# Nanobody design against ribonuclease VapC

Target, bacterial ribonuclease VapC: MIHLDTSVLVDALTGPRRSARALRRAIEQGERILLSTLVVYEWLRGPRSDEELAAQEALFPRESAVAFGREEAALAATLYRAVRRPRGREIDLAVAACAITHGAQFWTLNSEDFRDVPELALFAPGGA

Starting nanobody, numbered sequentially along the chain: EVQLVESGGGLVQAGGSLRLSCAASGSISSFFIMGWYRQAPGKQRVVVASIRNDGITYYSNSVKGRFTISRDNAKNTVYLQMNSLKPEDTAVYYCWLLDDDLRSYWGQGTQVTVSS

The two are predicted to dock like this:
Amino acid sequence: MIHLDTSVLVDALTGPRRSARALRRAIEQGERILLSTLVVYEWLRGPRSDEELAAQEALFPRESAVAFGREEAALAATLYRAVRRPRGREIDLAVAACAITHGAQFWTLNSEDFRDVPELALFAPGGA
Amino acid sequence: EVQLVESGGGLVQAGGSLRLSCAASGSISSFFIMGWYRQAPGKQRVVVASIRNDGITYYSNSVKGRFTISRDNAKNTVYLQMNSLKPEDTAVYYCWLLDDDLRSYWGQGTQVTVSS
Repeated sequence: MIHLDTSVLVDALTGPRRSARALRRAIEQGERILLSTLVVYEWLRGPRSDEELAAQEALFPRESAVAFGREEAALAATLYRAVRRPRGREIDLAVAACAITHGAQFWTLNSEDFRDVPELALFAPGGA
Repeated sequence: EVQLVESGGGLVQAGGSLRLSCAASGSISSFFIMGWYRQAPGKQRVVVASIRNDGITYYSNSVKGRFTISRDNAKNTVYLQMNSLKPEDTAVYYCWLLDDDLRSYWGQGTQVTVSS
């Protein structure tokens, strides 16, 4: 089970689509891919074309997004107090909390920004 | 290049059925996801249903239980069986596909009109 960060979603579906094949490969291997409603918010507020929105809806329908709820809020607050420089990371920590409460590995292009988050398992998209 | 050819649209009375077909052709060796979007007058294009090459399906809540999507991988064709049609289903229905690089392709659309 893998929770996508916004960075991967954008890199897979927009511009040169550099993460597209890795994302498709993970899906084809039977990995369940999660988006939180926070990632949906970051995705939709950006400059998306109709084609990019259609691809996102076909792969990860908004109706299936996992909520940032009471358990995630409590955990996000705990993470905020535990990490070294939490200011400016509020959304990142909230998304990480969604991954942790669902037992998901976290897939991000910014893995160094999350190495200090306790209990977060980072997904490394495989070479093989 | 990829071409999508829709057929099966038309006028039908409420409670009736229609079957849409879309054949995909071109220089692409596989089609990861095929599906249908619709656009009612004055509204945005929205997903109706999709089906992955491994048979996993998605349906929007507005069509669940009434519409059935299927595909024939040998023919690169996707079908939408639309039962219990309502006037609210009136729209242009677009065939859509997503290739292995997550690129989208669209058909020209076929009109479905459900009269009361």

Nothing was measured in the lab; all structures and effects were computational predictions.

## 1. F32W+L98V

Binder F32 in CDR1 lay against target R24, I27 and E28, and L98 in CDR3 against target A55 and L59. The candidate was a poorer predicted binder than the starting sequence. W32 added target L59 and a hydrogen bond to E28, but V98 made no lasting contact. Shortening that side chain may have cost more than the larger ring supplied.

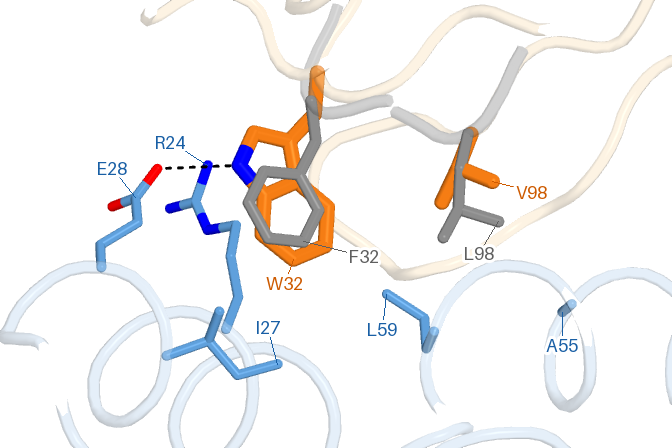
F32W+L98V near target R24, I27, E28, A55 and L59, with old side chains gray, new ones orange and target residues blue. Here and below, any dashes link polar atoms that lie close in one sampled model; a bond that most other predictions lack is treated as absent in the text.

## 2. I33E+D100E

CDR1 residue I33 touched target L59, while CDR3 residue D100 made a backbone hydrogen bond to target R24 and sat near the like-charged E28. Together the swaps were predicted to diminish binding. E100 kept the bond and escaped the repulsion, but E33 only grazed target A58 and L59, a nonpolar patch probably unsuited to a carboxylate.

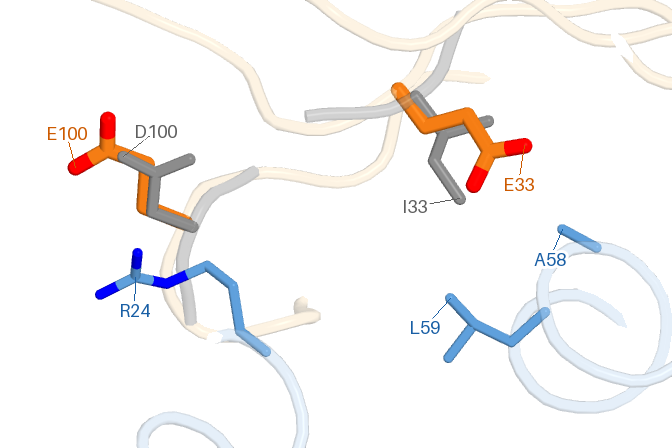
I33E+D100E with target R24, A58 and L59.

## 3. D100L

Binder D100, resting on target R24 close to E28, was swapped alone. Leucine was predicted to boost binding, and this candidate became the parent sequence. L100 retained the packing and backbone hydrogen bond with R24, so the benefit likely came from removing a negative charge beside E28.

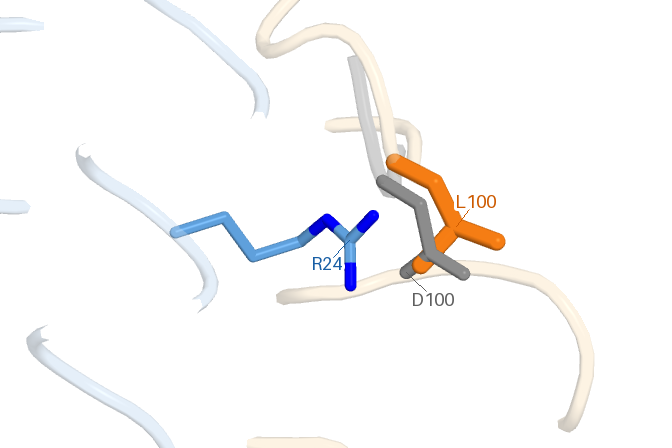
D100L beside target R24.

## 4. I33V+Y58L

Binder I33 now only brushed target L59, while Y58 in CDR2 lay on target P61 and hydrogen-bonded to E63. Predicted binding was essentially unchanged, and the parent sequence stayed. V33 still brushed L59, and L58 kept the P61 contact without the hydrogen bond, suggesting that the tyrosine hydroxyl mattered little.

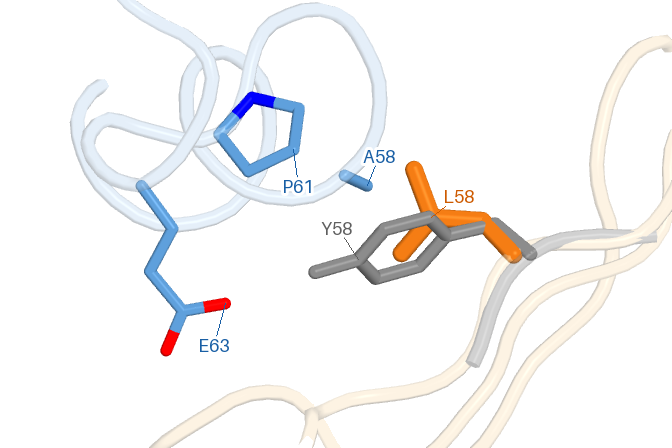
Y58L with target A58, P61 and E63.

## 5. Y59K+L102N

Y59 in CDR2 skimmed target E63, and L102 in CDR3 nestled against target L13 and A20. This pair made a much poorer predicted binder. K59 remained peripheral, whereas N102 traded both nonpolar contacts for a backbone hydrogen bond to target R17. A polar amide probably fitted that hydrophobic site badly.

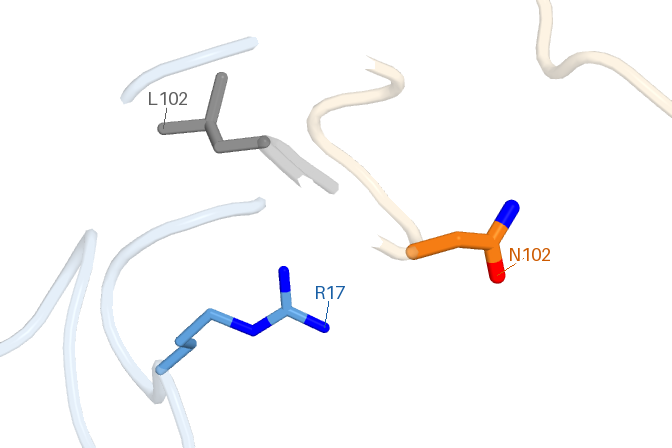
L102N near target R17, with the old binder laid onto the new pose.

## 6. I33F+S104N

Binder I33 scarcely reached target L59, and S104 in CDR3 touched target E51. Predicted binding diminished relative to the parent sequence. Yet F33 settled against L59, and N104 met target A55 and hydrogen-bonded to the E51 backbone. The contacts did not explain the decline.

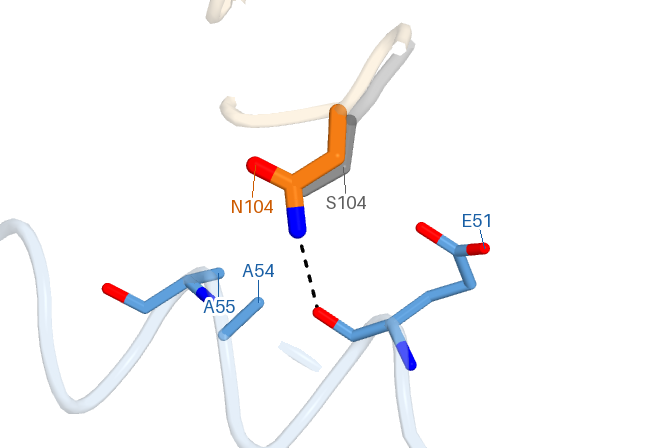
S104N among target E51, A54 and A55.

## 7. L100E+L102G

Two CDR3 leucines were swapped: L100, which rested on target R24, and L102, which met target L13 and A20. The change was predicted to diminish binding sharply. E100 formed salt bridges with target R21 and R24, but G102 offered only a backbone hydrogen bond to target R17. The charge pairs apparently could not replace the lost hydrophobic packing, and glycine may also have loosened the loop.

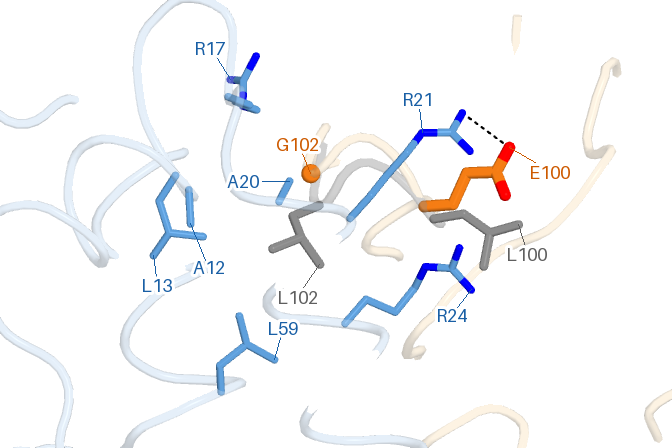
L100E+L102G with target L13, R17, A20, R21 and R24.

## 8. R52F+L98F

R52 in CDR2 lay at the fringe of target I27 and E28, and binder L98 contacted target L59. The result was a far poorer predicted binder. F52 hardly reached I27, while F98 spread across target A55, A58 and L59, and binder L102 lost target L13. The ring at 98 may have displaced CDR3, though losing the arginine could also have mattered.

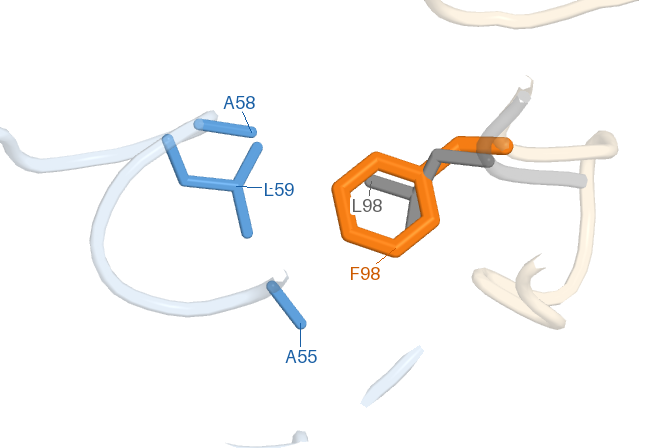
L98F against target A55, A58 and L59.

## 9. F32Q+R103Y

Binder F32 covered target R24, I27 and E28, and R103 in CDR3 leaned on target R17 despite their shared positive charge. Predicted binding fell steeply. Y103 still touched R17, but Q32 had no stable contact, and neighboring F31 took over its former partners. That rearrangement was probably a weak substitute for an aromatic ring at 32.

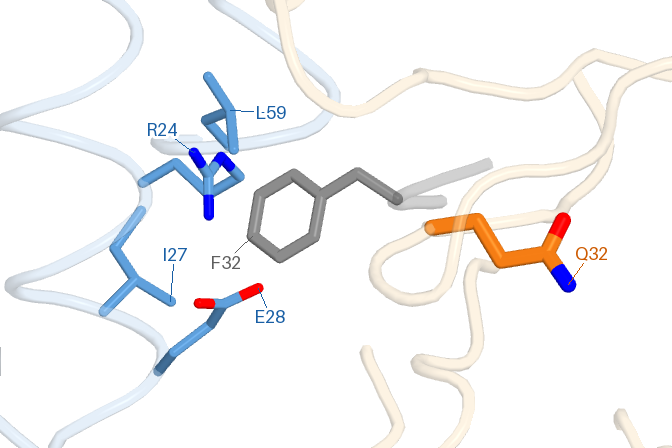
F32Q with target R24, I27, E28 and L59.

## 10. F32Y+L98R

This candidate altered binder F32, on target R24, I27 and E28, along with binder L98, on target L59. It was a much poorer predicted binder than the parent sequence. Its placement on the target was too uncertain to assign contacts. Putting a charge against nonpolar L59 was a plausible cause, but neither swap was tested alone.

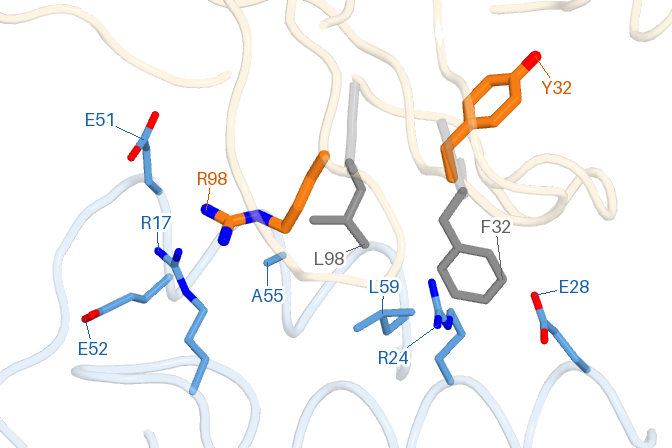
F32Y+L98R with target R24, E28, E51, A55 and L59.

## 11. F32N+S104D

In the parent sequence, F32 touched target R24, I27 and E28, and S104 touched target E51. Swapping both was predicted to diminish binding greatly. No reliable binding geometry emerged, so any reason is tentative: asparagine removed a broad aromatic surface, and aspartate may have repelled E51.

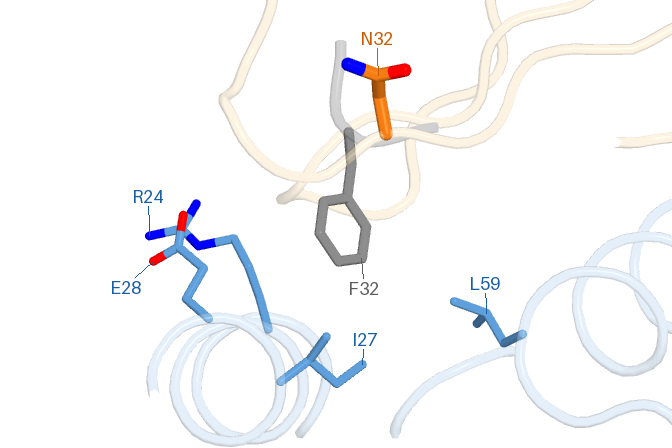
F32N near target R24, I27, E28 and L59.

## 12. N53K+W96S

N53 in CDR2 made glancing contact with target E28, and W96 in CDR3 sat on target A58. The candidate was a better predicted binder and became the parent sequence. Neither new residue held a steady contact, but binder I33, Y37 and V47 gained target A58, E57 and P61, respectively. Removing the bulky tryptophan may have let this face settle closer, although a longer-range attraction between K53 and target E28 was also possible.

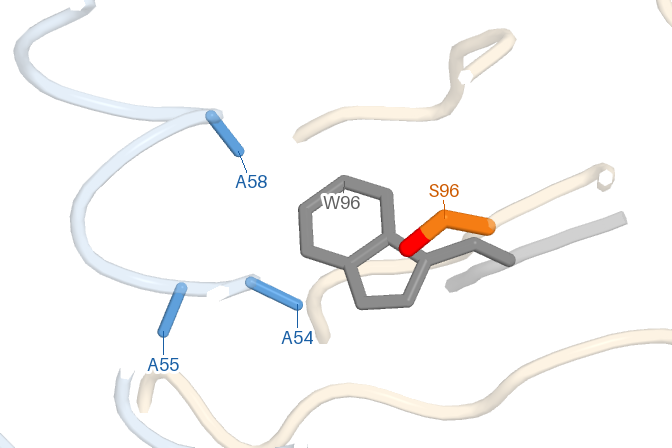
W96S beside target A54, A55 and A58.

## 13. L98F+L100R

Binder L98 now lay against target A55 and L59, with binder L100 still on target R24. These swaps gave a poorer predicted binder. F98 exchanged L59 for target A58, and binder L102 lost target L23. R100 formed a salt bridge with target E28 but brought positive charge close to R24. Either that repulsion or crowding by the ring could have been responsible.

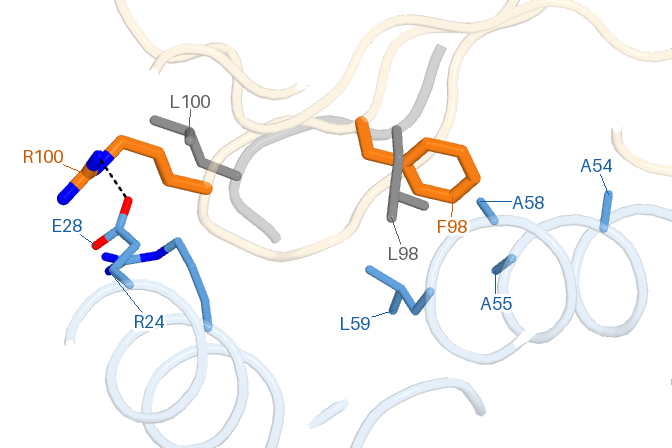
L98F+L100R with target R24, E28, A55, A58 and L59.

## 14. S96Y+L102F

Binder S96 had no consistent partner, while L102 touched target L13, A20, L23 and L59 and made a backbone hydrogen bond to R17. The pair was predicted to boost binding and was carried into the parent sequence. Y96 lay across target A54 and A58. F102 lost the hydrogen bond but kept the nonpolar partners and added target R24. Both rings plausibly filled the interface better, though their contributions could not be separated.

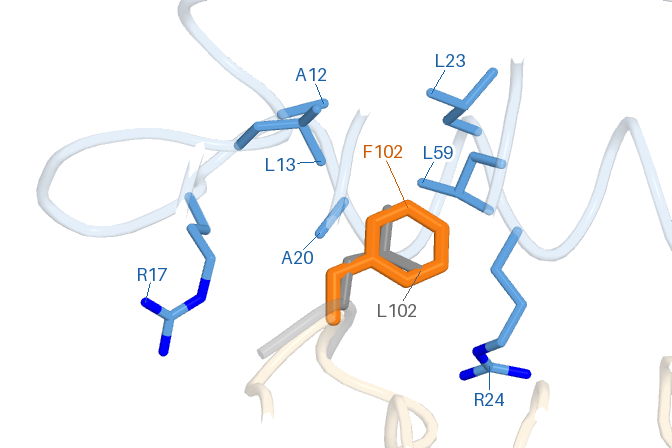
L102F among target L13, A20, L23, R24 and L59.

## 15. R103E

This swap reversed the charge of binder R103, which lay against positively charged target R17. Predicted binding stayed about level, so the parent sequence was retained. E103 did form a salt bridge with R17, but such pairs often add little when water competes for the charges, as it may have here.

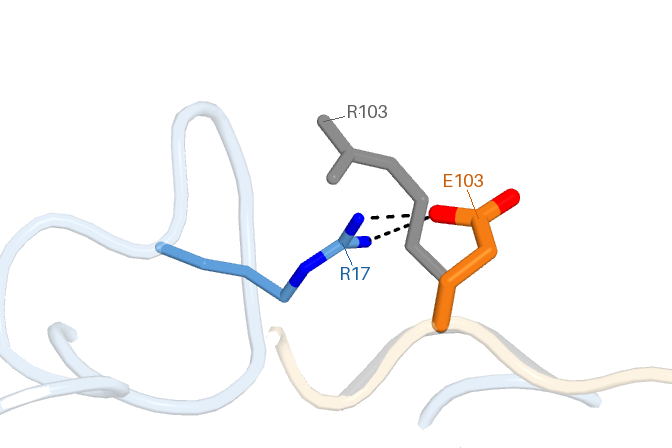
R103E beside target R17.

## 16. M34V+Y96W

M34 in CDR1 had no regular contact with the target, and binder Y96 touched target A54 and A58. A large drop in predicted binding followed, and the swaps were discarded. V34 also stayed off the target, W96 kept only A58, and binder R52 lost target I27. Tryptophan may have been too bulky, consistent with candidate 12, or valine may have disturbed the core beneath CDR1.

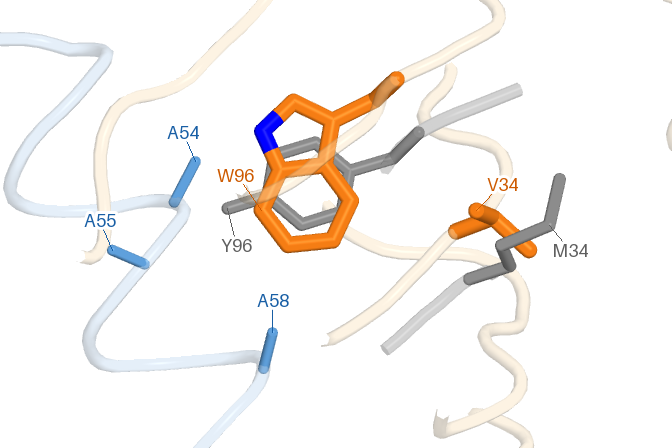
M34V+Y96W with target A54, A55 and A58.

## Final design and lessons

Candidate 14 was the best overall. It differed from the start by N53K+W96Y+D100L+L102F and was a far better predicted binder, with a confidently modelled interface.

Final sequence: EVQLVESGGGLVQAGGSLRLSCAASGSISSFFIMGWYRQAPGKQRVVVASIRKDGITYYSNSVKGRFTISRDNAKNTVYLQMNSLKPEDTAVYYCYLLDLDFRSYWGQGTQVTVSS

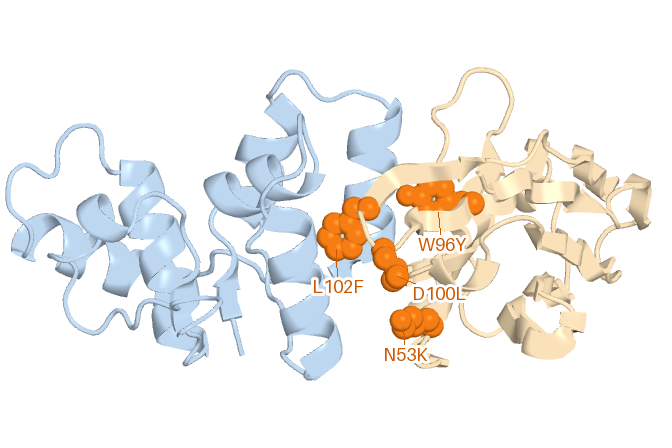
The final complex, with the target pale blue, the binder pale orange and side chains that differ from the start as orange spheres.

The predictions favored well-fitted hydrophobic side chains against the target's helices. At binder position 102 that meant leucine or phenylalanine facing target L13, A20 and L23, and at 32, phenylalanine across target R24, I27 and E28. Leucine suited position 98 beside target A55 and L59, and tyrosine fitted 96 over target A54 and A58. Leucine in place of aspartate at 100, near target R24 and E28, was the only gain traced to a single swap. Binder Y37 and D101, never varied, supplied hydrogen bonds to the target backbone and a salt bridge with target R21, respectively.

On the evidence of paired swaps, the predictions disfavored asparagine or glycine at 102, amides at 32, glutamate at 33, tryptophan at 96, and smaller, aromatic or charged replacements at 98. No candidate with a new salt bridge improved predicted binding, so the predictions favored preserving nonpolar packing over adding charge pairs.